# Mutating a minibinder against a Stenotrophomonas DUF4265 protein

Target, a DUF4265 domain-containing protein from Stenotrophomonas (possibly a single domain of it): MGTKFIVVLKGGMKLPERKFLIDQAWGDFPVSYFQDDESLDECNFLDLKVNKWEINSEWSLVQGDAPWIRVEILRGAPLEEYLKGQGVFPLIKGSGELLLVFELDDGGNDLDENLLLRLVMVFWGSGIIYRWDDGFHAVDEDAIASLPGLEVVRSRLLRCE

Starting minibinder, 63 residues: MSRREEAREAHEEFERLYQAFKRGDPDVSLSEIAEVLARLRSAGVGQEGSVEGEFLKYLLEQL

Folding the sequences together gives this model.
Amino acid sequence: MGTKFIVVLKGGMKLPERKFLIDQAWGDFPVSYFQDDESLDECNFLDLKVNKWEINSEWSLVQGDAPWIRVEILRGAPLEEYLKGQGVFPLIKGSGELLLVFELDDGGNDLDENLLLRLVMVFWGSGIIYRWDDGFHAVDEDAIASLPGLEVVRSRLLRCE
Amino acid sequence: MSRREEAREAHEEFERLYQAFKRGDPDVSLSEIAEVLARLRSAGVGQEGSVEGEFLKYLLEQL
Repeated sequence: MGTKFIVVLKGGMKLPERKFLIDQAWGDFPVSYFQDDESLDECNFLDLKVNKWEINSEWSLVQGDAPWIRVEILRGAPLEEYLKGQGVFPLIKGSGELLLVFELDDGGNDLDENLLLRLVMVFWGSGIIYRWDDGFHAVDEDAIASLPGLEVVRSRLLRCE
Repeated sequence: MSRREEAREAHEEFERLYQAFKRGDPDVSLSEIAEVLARLRSAGVGQEGSVEGEFLKYLLEQL
């Protein structure tokens, strides 16, 4: 239902701090977040929302204006448990890895999907990225090349489009 | 209702009230906004990179 991506990282890899992640993905966009620990290395999840209404107040009149992006952070026993529920993941061998599952809430449009993809792409080069729908589709250089620049996204936010 | 859903609902309440306050709604006051901000923080939602986020920090420092 919502758009999903997964990022497969080497086990033991340190995650960037939330502020760095946001800065890389969205620059100075205003963002609300919810997480279950102070450090992402200790978190099981990180939920993010770009507060479009802070950029252009007209967004406050748009129904369903800012779906959340939910990030599951899976390592160790929680990762093993997750993999059991999913059956065979040809991409992941077990608890020795770190898995991030990014999901856009229902109701997002192409702007929201761009915001999601910009966040996911912070990990380009650090891990293997897949779009997850009916199957796993590797994200390649064509997807990166077609990613709208941050200024294009900012312009759409400012115009409430 | 999960903690994530509660956090989302608290954030939606804050957005509604703050926008009404900024539009000059006479039925919304700073004390109501501060109360909702306290509920938002109790739900565990943080904010970064915004003027309203700095306003939140200011209000919390005054409480």

The site on the target spans strands bearing Val31 to Gln35, Phe45, Asp47, Lys49, Arg70 and Glu72, a helical stretch with Trp53, Glu54, Ser57 and Ser60, and loops with Gly64, Asp65, Trp68 and Asp105. The binder lays its first helix across this surface and pairs a short strand with the target's backbone.

All structures and binding outcomes here are computed predictions, not measurements. Each candidate is built from the best design so far and compared with it. Mutations always refer to the binder.

## Gln19Leu

Gln19, in the binder's first helix, rests against target Trp53 and Ser60. With leucine in its place, predicted affinity increases, and the mutation is kept. Leu19 has the same partners, and a nonpolar side chain probably suits the tryptophan ring better than an amide does.

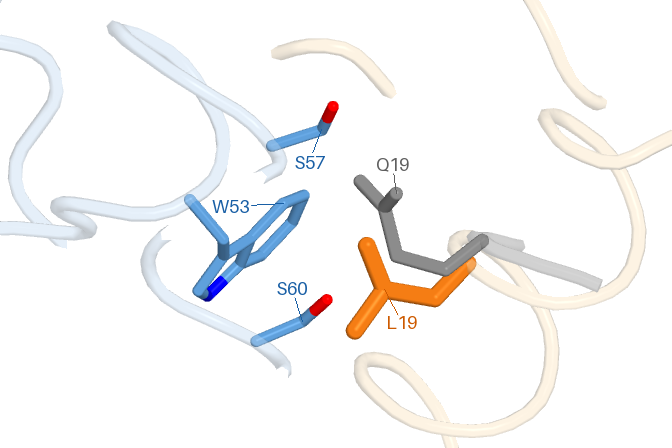
Gln19Leu beside target Trp53, Ser57 and Ser60, with the old side chain gray, the new one orange and target residues blue. These views use one predicted model apiece and draw its polar contacts as dashes; some don't hold up in repeat predictions, and the text doesn't count them.

## Glu15Met and Glu48Val

Glu15, in the first helix, forms a salt bridge with target Lys49 and a hydrogen bond with Trp53. Glu48, on the binder's strand, forms a salt bridge with target Arg18, contacts Lys19, Ile22 and Tyr33, and bonds to the Val31 backbone.

The pair increases predicted affinity, and both mutations carry forward. Met15 extends across target Trp53, Ser60, Gly64 and Asp65, while Val48 retains the Val31 bond and the Tyr33 contact. Binder Arg8 gains a salt bridge to target Asp47, and binder His11 and Glu12 gain hydrogen bonds to Asp65. A better-seated helix may outweigh the lost salt bridges, though neither mutation can be credited alone.

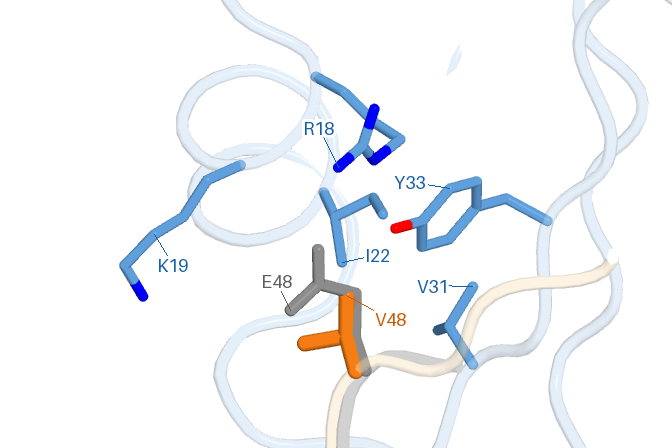
Glu48Val with target Arg18, Lys19, Ile22, Val31 and Tyr33.

## Glu12Ala

Glu12, in the first helix, lies against target Asp65 and shares a backbone hydrogen bond with it. Predicted affinity decreases sharply with alanine, so Glu12 stays. Ala12 only grazes Asp65, binder His11 loses its bond to that residue, and binder Met15 leaves target Ser60 and Gly64. So small a side chain may unsettle its neighbors.

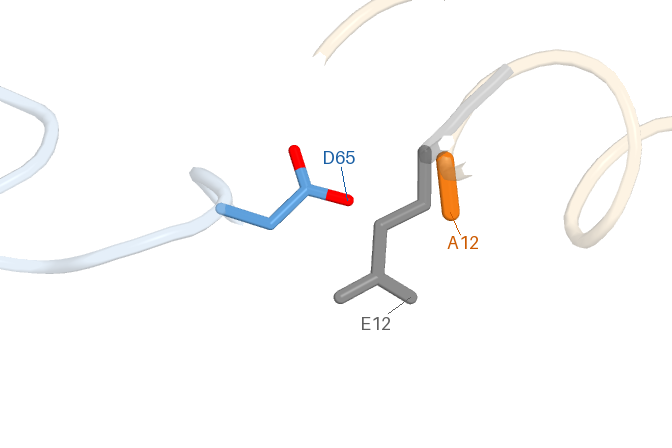
Glu12Ala next to target Asp65.

## Glu12Asp

This candidate shortens the same glutamate, the neighbor of target Asp65, while keeping its charge. The result is a decrease in predicted affinity, and it is dropped. Asp12 turns to a salt bridge with target Lys49 and a hydrogen bond with Trp68, which apparently do not make up for the original arrangement.

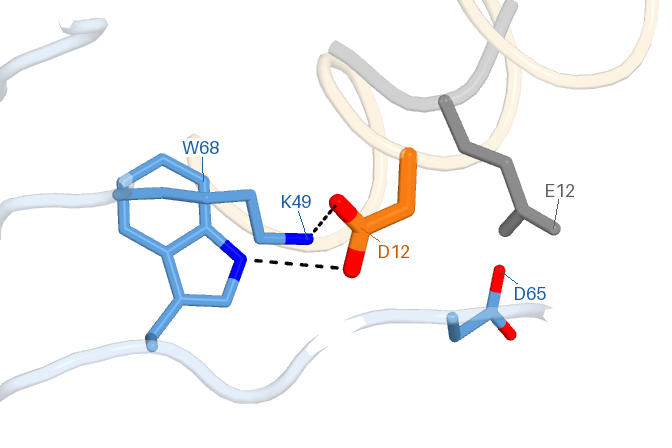
Glu12Asp with target Lys49, Asp65 and Trp68.

## Gln47Val

Gln47, on the binder's strand, hydrogen-bonds to target Ser32. Valine leaves predicted affinity essentially unchanged and is not adopted. It only brushes target Val31, Ser32, Tyr33 and Glu54, suggesting that the glutamine's bond contributes little.

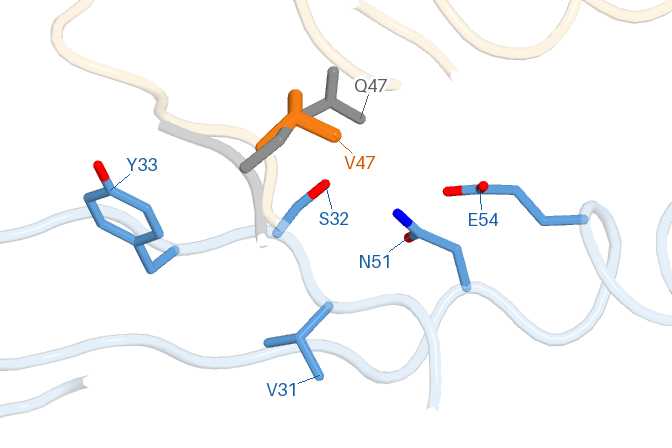
Gln47Val with target Val31, Ser32, Tyr33, Asn51 and Glu54.

## His11Arg and Met15Glu

His11, in the first helix, hydrogen-bonds to target Ser32 and Asp65 and nestles among Lys49, Trp53 and Trp68. Met15 spans the target from Trp53 to Asp65.

A large decrease in predicted affinity follows, and the pair is discarded. Arg11 keeps the Ser32 bond and gains a salt bridge to target Glu54, but sits near the positive Lys49. Glu15 regains its bonds to Lys49 and Trp53. Binder positions 11, 12 and 15 all lose target Asp65, a plausible cause that cannot be assigned to either mutation.

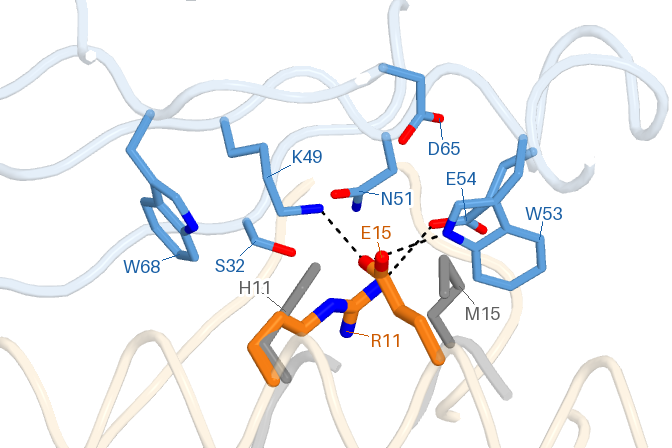
His11Arg and Met15Glu with target Ser32, Lys49, Asn51, Trp53, Glu54, Asp65 and Trp68.

## Val45Ala and Val48Ala

Val45, in a binder loop, lightly touches target Ser32, Tyr33, Phe34 and Trp68. Val48 bonds to the target's Val31 backbone and leans on Tyr33.

With both trimmed, predicted affinity decreases, so the valines remain. Ala45 meets Phe34, and Ala48 keeps the backbone bond but loses Tyr33. Less nonpolar contact could be responsible, as could alanine's weaker preference for strands.

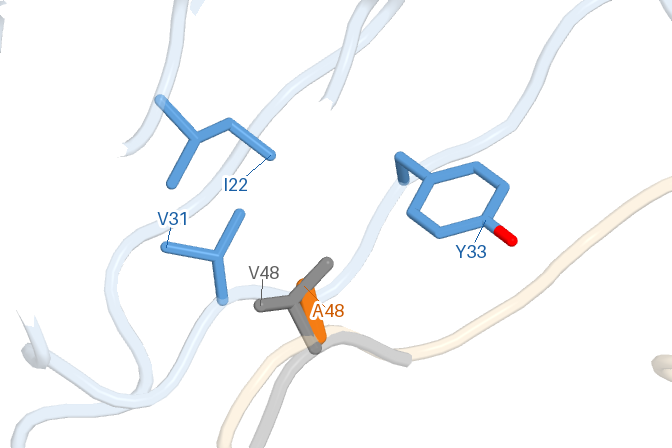
Val48Ala with target Ile22, Val31 and Tyr33.

## Met15Ile

Met15 contacts target Trp53, Ser60, Gly64 and Asp65. Isoleucine decreases predicted affinity steeply and is rejected. Ile15 reaches only Trp53, binder Glu12 loses its bond to target Asp65, and binder Arg8 loses its salt bridge to Asp47. Being nonpolar seems insufficient here: methionine's long, unbranched chain probably reaches where isoleucine cannot.

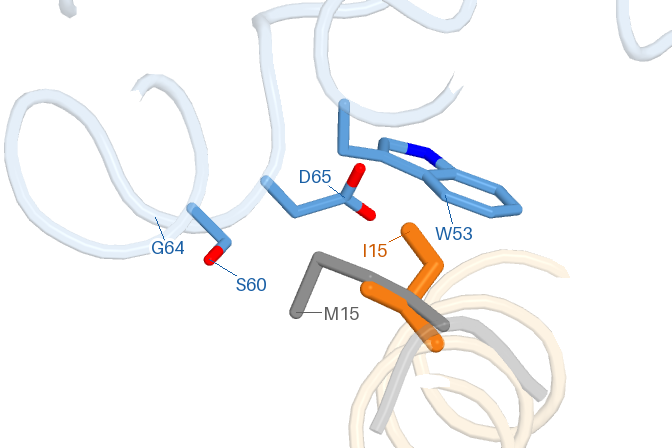
Met15Ile with target Trp53, Ser60, Gly64 and Asp65.

## Arg4Ala

Arg4, early in the first helix, lies over target Phe34 and Phe45 and forms salt bridges with Asp47 and Glu72. Predicted affinity decreases greatly with alanine, and Arg4 is retained. Ala4 still touches the phenylalanines, but the salt bridges vanish, along with the binder's links to target Asp105 and Asp65. The arginine's charge likely anchors the whole helix.

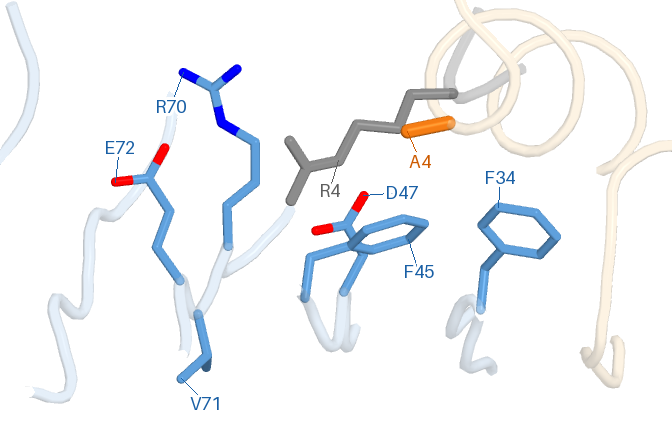
Arg4Ala with target Phe34, Phe45, Asp47, Arg70, Val71 and Glu72.

## Glu12Trp and Met15Leu

Glu12 and Met15 both meet target Asp65, and Met15 also covers Trp53, Ser60 and Gly64. This candidate shows a large decrease in predicted affinity and is set aside. Trp12 touches Asp65 without the hydrogen bond, while Leu15 keeps Trp53 and Asp65 but misses Ser60 and Gly64. Leucine's shorter reach, tryptophan's bulk or both may be at fault.

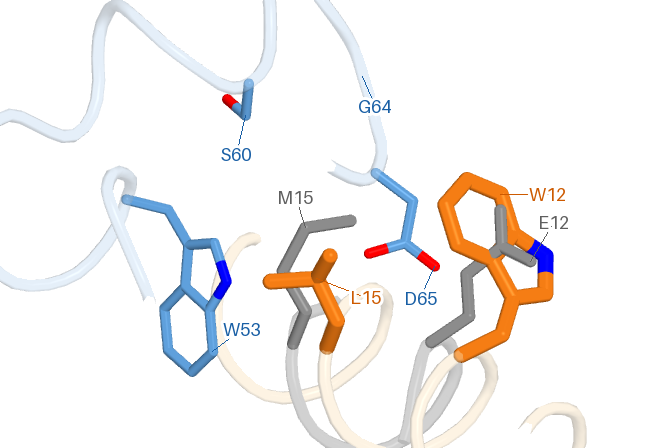
Glu12Trp and Met15Leu with target Trp53, Ser60, Gly64 and Asp65.

## Arg4Ala, Ala7Glu and Gly46Ala

Arg4 bridges to target Asp47 and Glu72, Ala7 sits against Phe34, and Gly46 on the binder's strand bonds to the Tyr33 backbone.

Predicted affinity decreases sharply, and the modelled binding position is too uncertain to read contacts from. None of the mutations is kept. Arg4Ala is already costly alone, so the effects of a charge beside Phe34 and of replacing the glycine remain unknown.

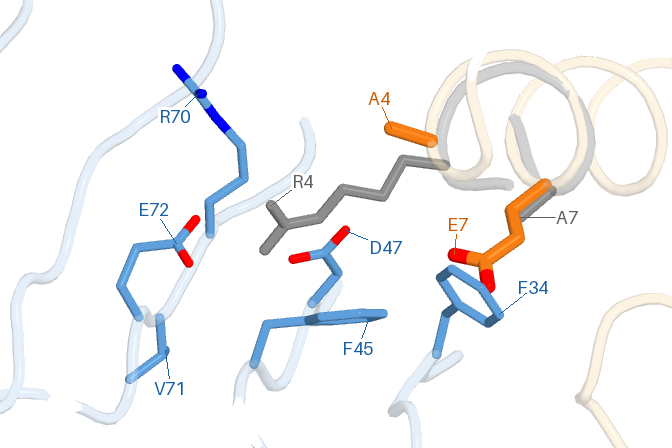
Arg4Ala and Ala7Glu laid onto the earlier design's pose, with target Phe34, Phe45, Asp47, Arg70, Val71 and Glu72.

## Ala7Val

Ala7, in the first helix, contacts target Phe34. Predicted affinity holds about level with valine, and alanine stays. Val7 touches both Phe34 and Trp68, so there seems to be room for a slightly larger nonpolar group, but no evident benefit.

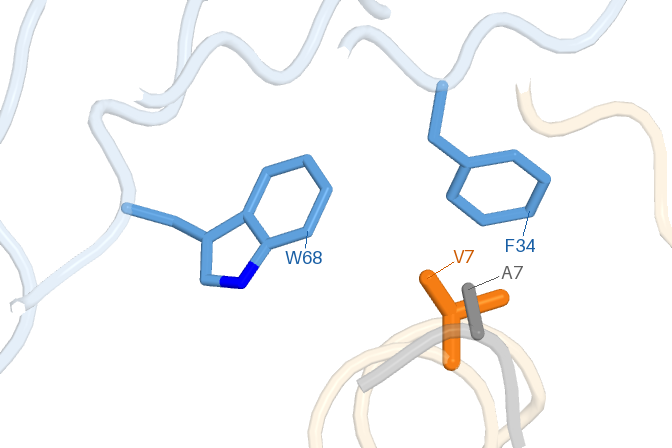
Ala7Val with target Phe34 and Trp68.

## Arg3Lys, Leu19Val and Ala43Glu

Arg3, in the first helix, rests on target Phe34, which Ala43 in the second helix only skims. Leu19 contacts target Trp53 and Ser57.

Together the mutations make little difference to predicted affinity and are not carried forward. Lys3 largely withdraws from Phe34 as Glu43 moves against it, and Val19 touches Trp53 and Ser60. Binder Val45 gains a backbone bond to target Gln35 while Gly46 loses its bond to Tyr33, so gains and losses may cancel.

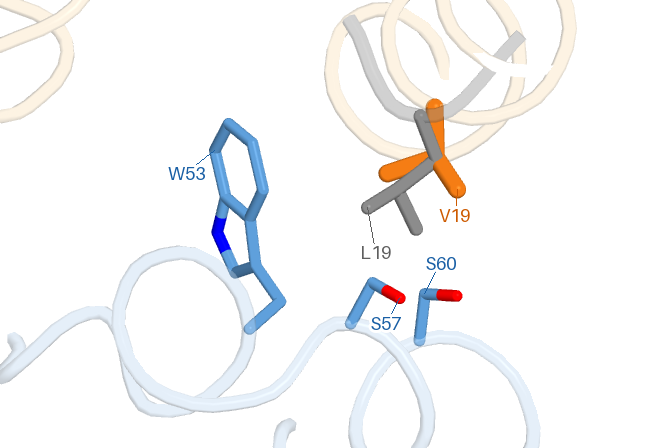
Leu19Val with target Trp53, Ser57 and Ser60.

## Glu12Leu, Phe14Ala and Gly44Met

In the first helix, Glu12 bonds to target Asp65 and Phe14 lies against Trp53. Gly44, in a binder loop, has only glancing contact with target Tyr33, Phe34 and Gln35.

Predicted affinity increases, making this the best design so far. Met44 settles against Phe34, whereas Leu12 hardly meets Asp65 and Ala14 has no lasting target contact. Covering the aromatic ring may help, but the mutations are not tested separately. The Glu12 bond is evidently dispensable in this setting, so its loss may not be what hurt the earlier position 12 variants.

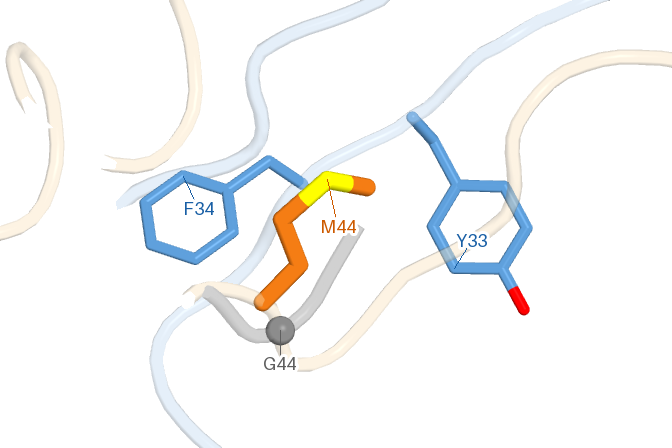
Gly44Met with target Tyr33 and Phe34.

## Arg8Leu, Leu19Ala and Ser50Ala

Arg8 forms salt bridges with target Asp47 and Asp105 and lies against Trp68, near Arg70. Leu19 touches target Trp53, and Ser50, in the binder's third helix, hydrogen-bonds to target Glu54.

The candidate suffers a steep decrease in predicted affinity, yields no reliable bound structure, and is discarded. Losing the arginine's salt bridges is a reasonable suspect, but the other mutations also remove contacting groups.

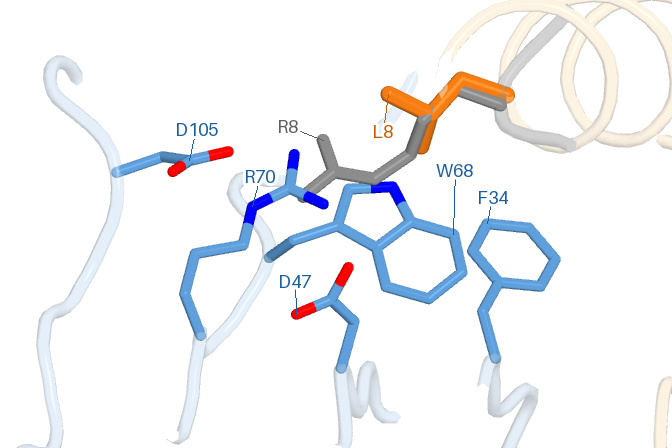
Arg8Leu with target Phe34, Asp47, Trp68, Arg70 and Asp105.

## Glu52Ile

Glu52, in the binder's third helix, makes no persistent contact with the target. Isoleucine brings a large decrease in predicted affinity, so glutamate stays. Ile52 makes no persistent contact either, and the interface does not explain the result. An effect on the binder's own fold is possible.

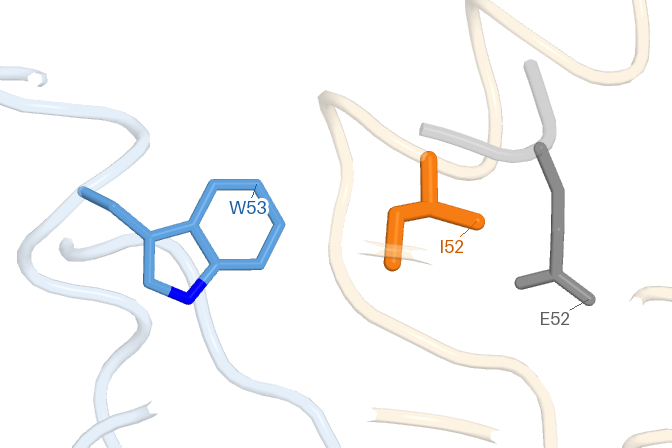
Glu52Ile with target Trp53.

## Leu12Asp and Val48Glu

Leu12 grazes target Asp65, and Val48 now only brushes target Val31, Ser32, Asn51, Trp53 and Glu54. With both made acidic, predicted affinity decreases, and neither mutation is kept.

The binder shifts on the target. Asp12 bonds to target Lys49 and Trp68 but sits close to Asp65. Glu48 pairs with the target's Gln35 backbone, beside Asp37 and Glu38. Binder Arg4 loses Phe34, and Arg8 loses Asp105. Repulsion between acidic groups and the displaced helix may both contribute.

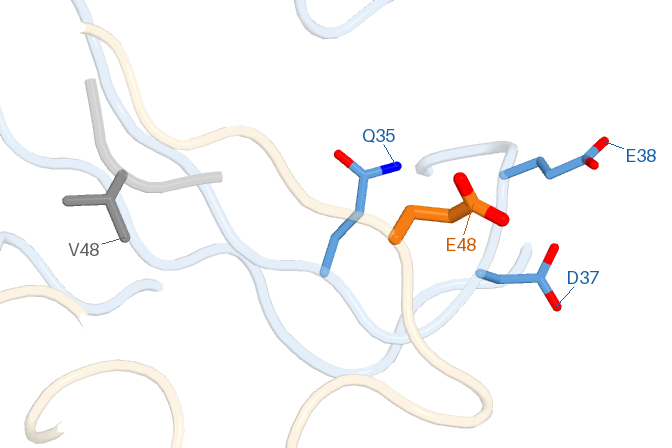
Val48Glu with target Gln35, Asp37 and Glu38, the old binder laid onto the new pose.

## The resulting design

The best design overall has this sequence: MSRREEAREAHLEAMRLYLAFKRGDPDVSLSEIAEVLARLRSAMVGQVGSVEGEFLKYLLEQL

It carries Glu12Leu, Phe14Ala, Glu15Met, Gln19Leu, Gly44Met and Glu48Val. Its predicted affinity is far higher than that of the start, and its interface is modelled with confidence.

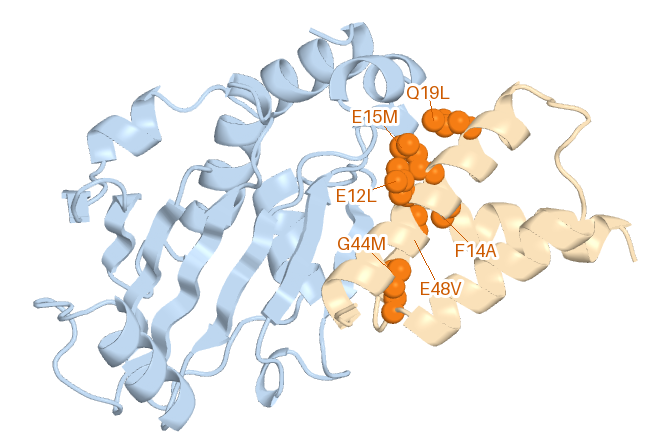
The final complex, with the target pale blue, the binder pale orange and side chains that differ from the start as orange spheres.

## What this target wants from a binder

The predictions favor arginine at binder position 4, pairing with target Asp47 and Glu72. Arg8, reaching Asp47 and Asp105, and His11, bonding to Ser32 and Asp65, also look worth keeping, though both are changed only in combinations.

Around target Trp53, the favored side chains are a long, flexible methionine at binder position 15 and a nonpolar residue such as leucine at 19, with Tyr18 and Val51 alongside. Target Phe34 accepts alanine or valine at binder position 7 and is also covered by Met44. Binder Val45, Gln47 and Gly49 pair through their backbones with target Gln35, Tyr33 and Val31, and Ser50 bonds to target Glu54.

The predictions argue against removing Arg4, placing isoleucine at 15, or shrinking position 12 to alanine or aspartate. Glutamate at 15 or 48 is disfavored in the combinations tried, even where it forms salt bridges. Isoleucine at 52 is also best avoided, although that position makes no steady contact with the target.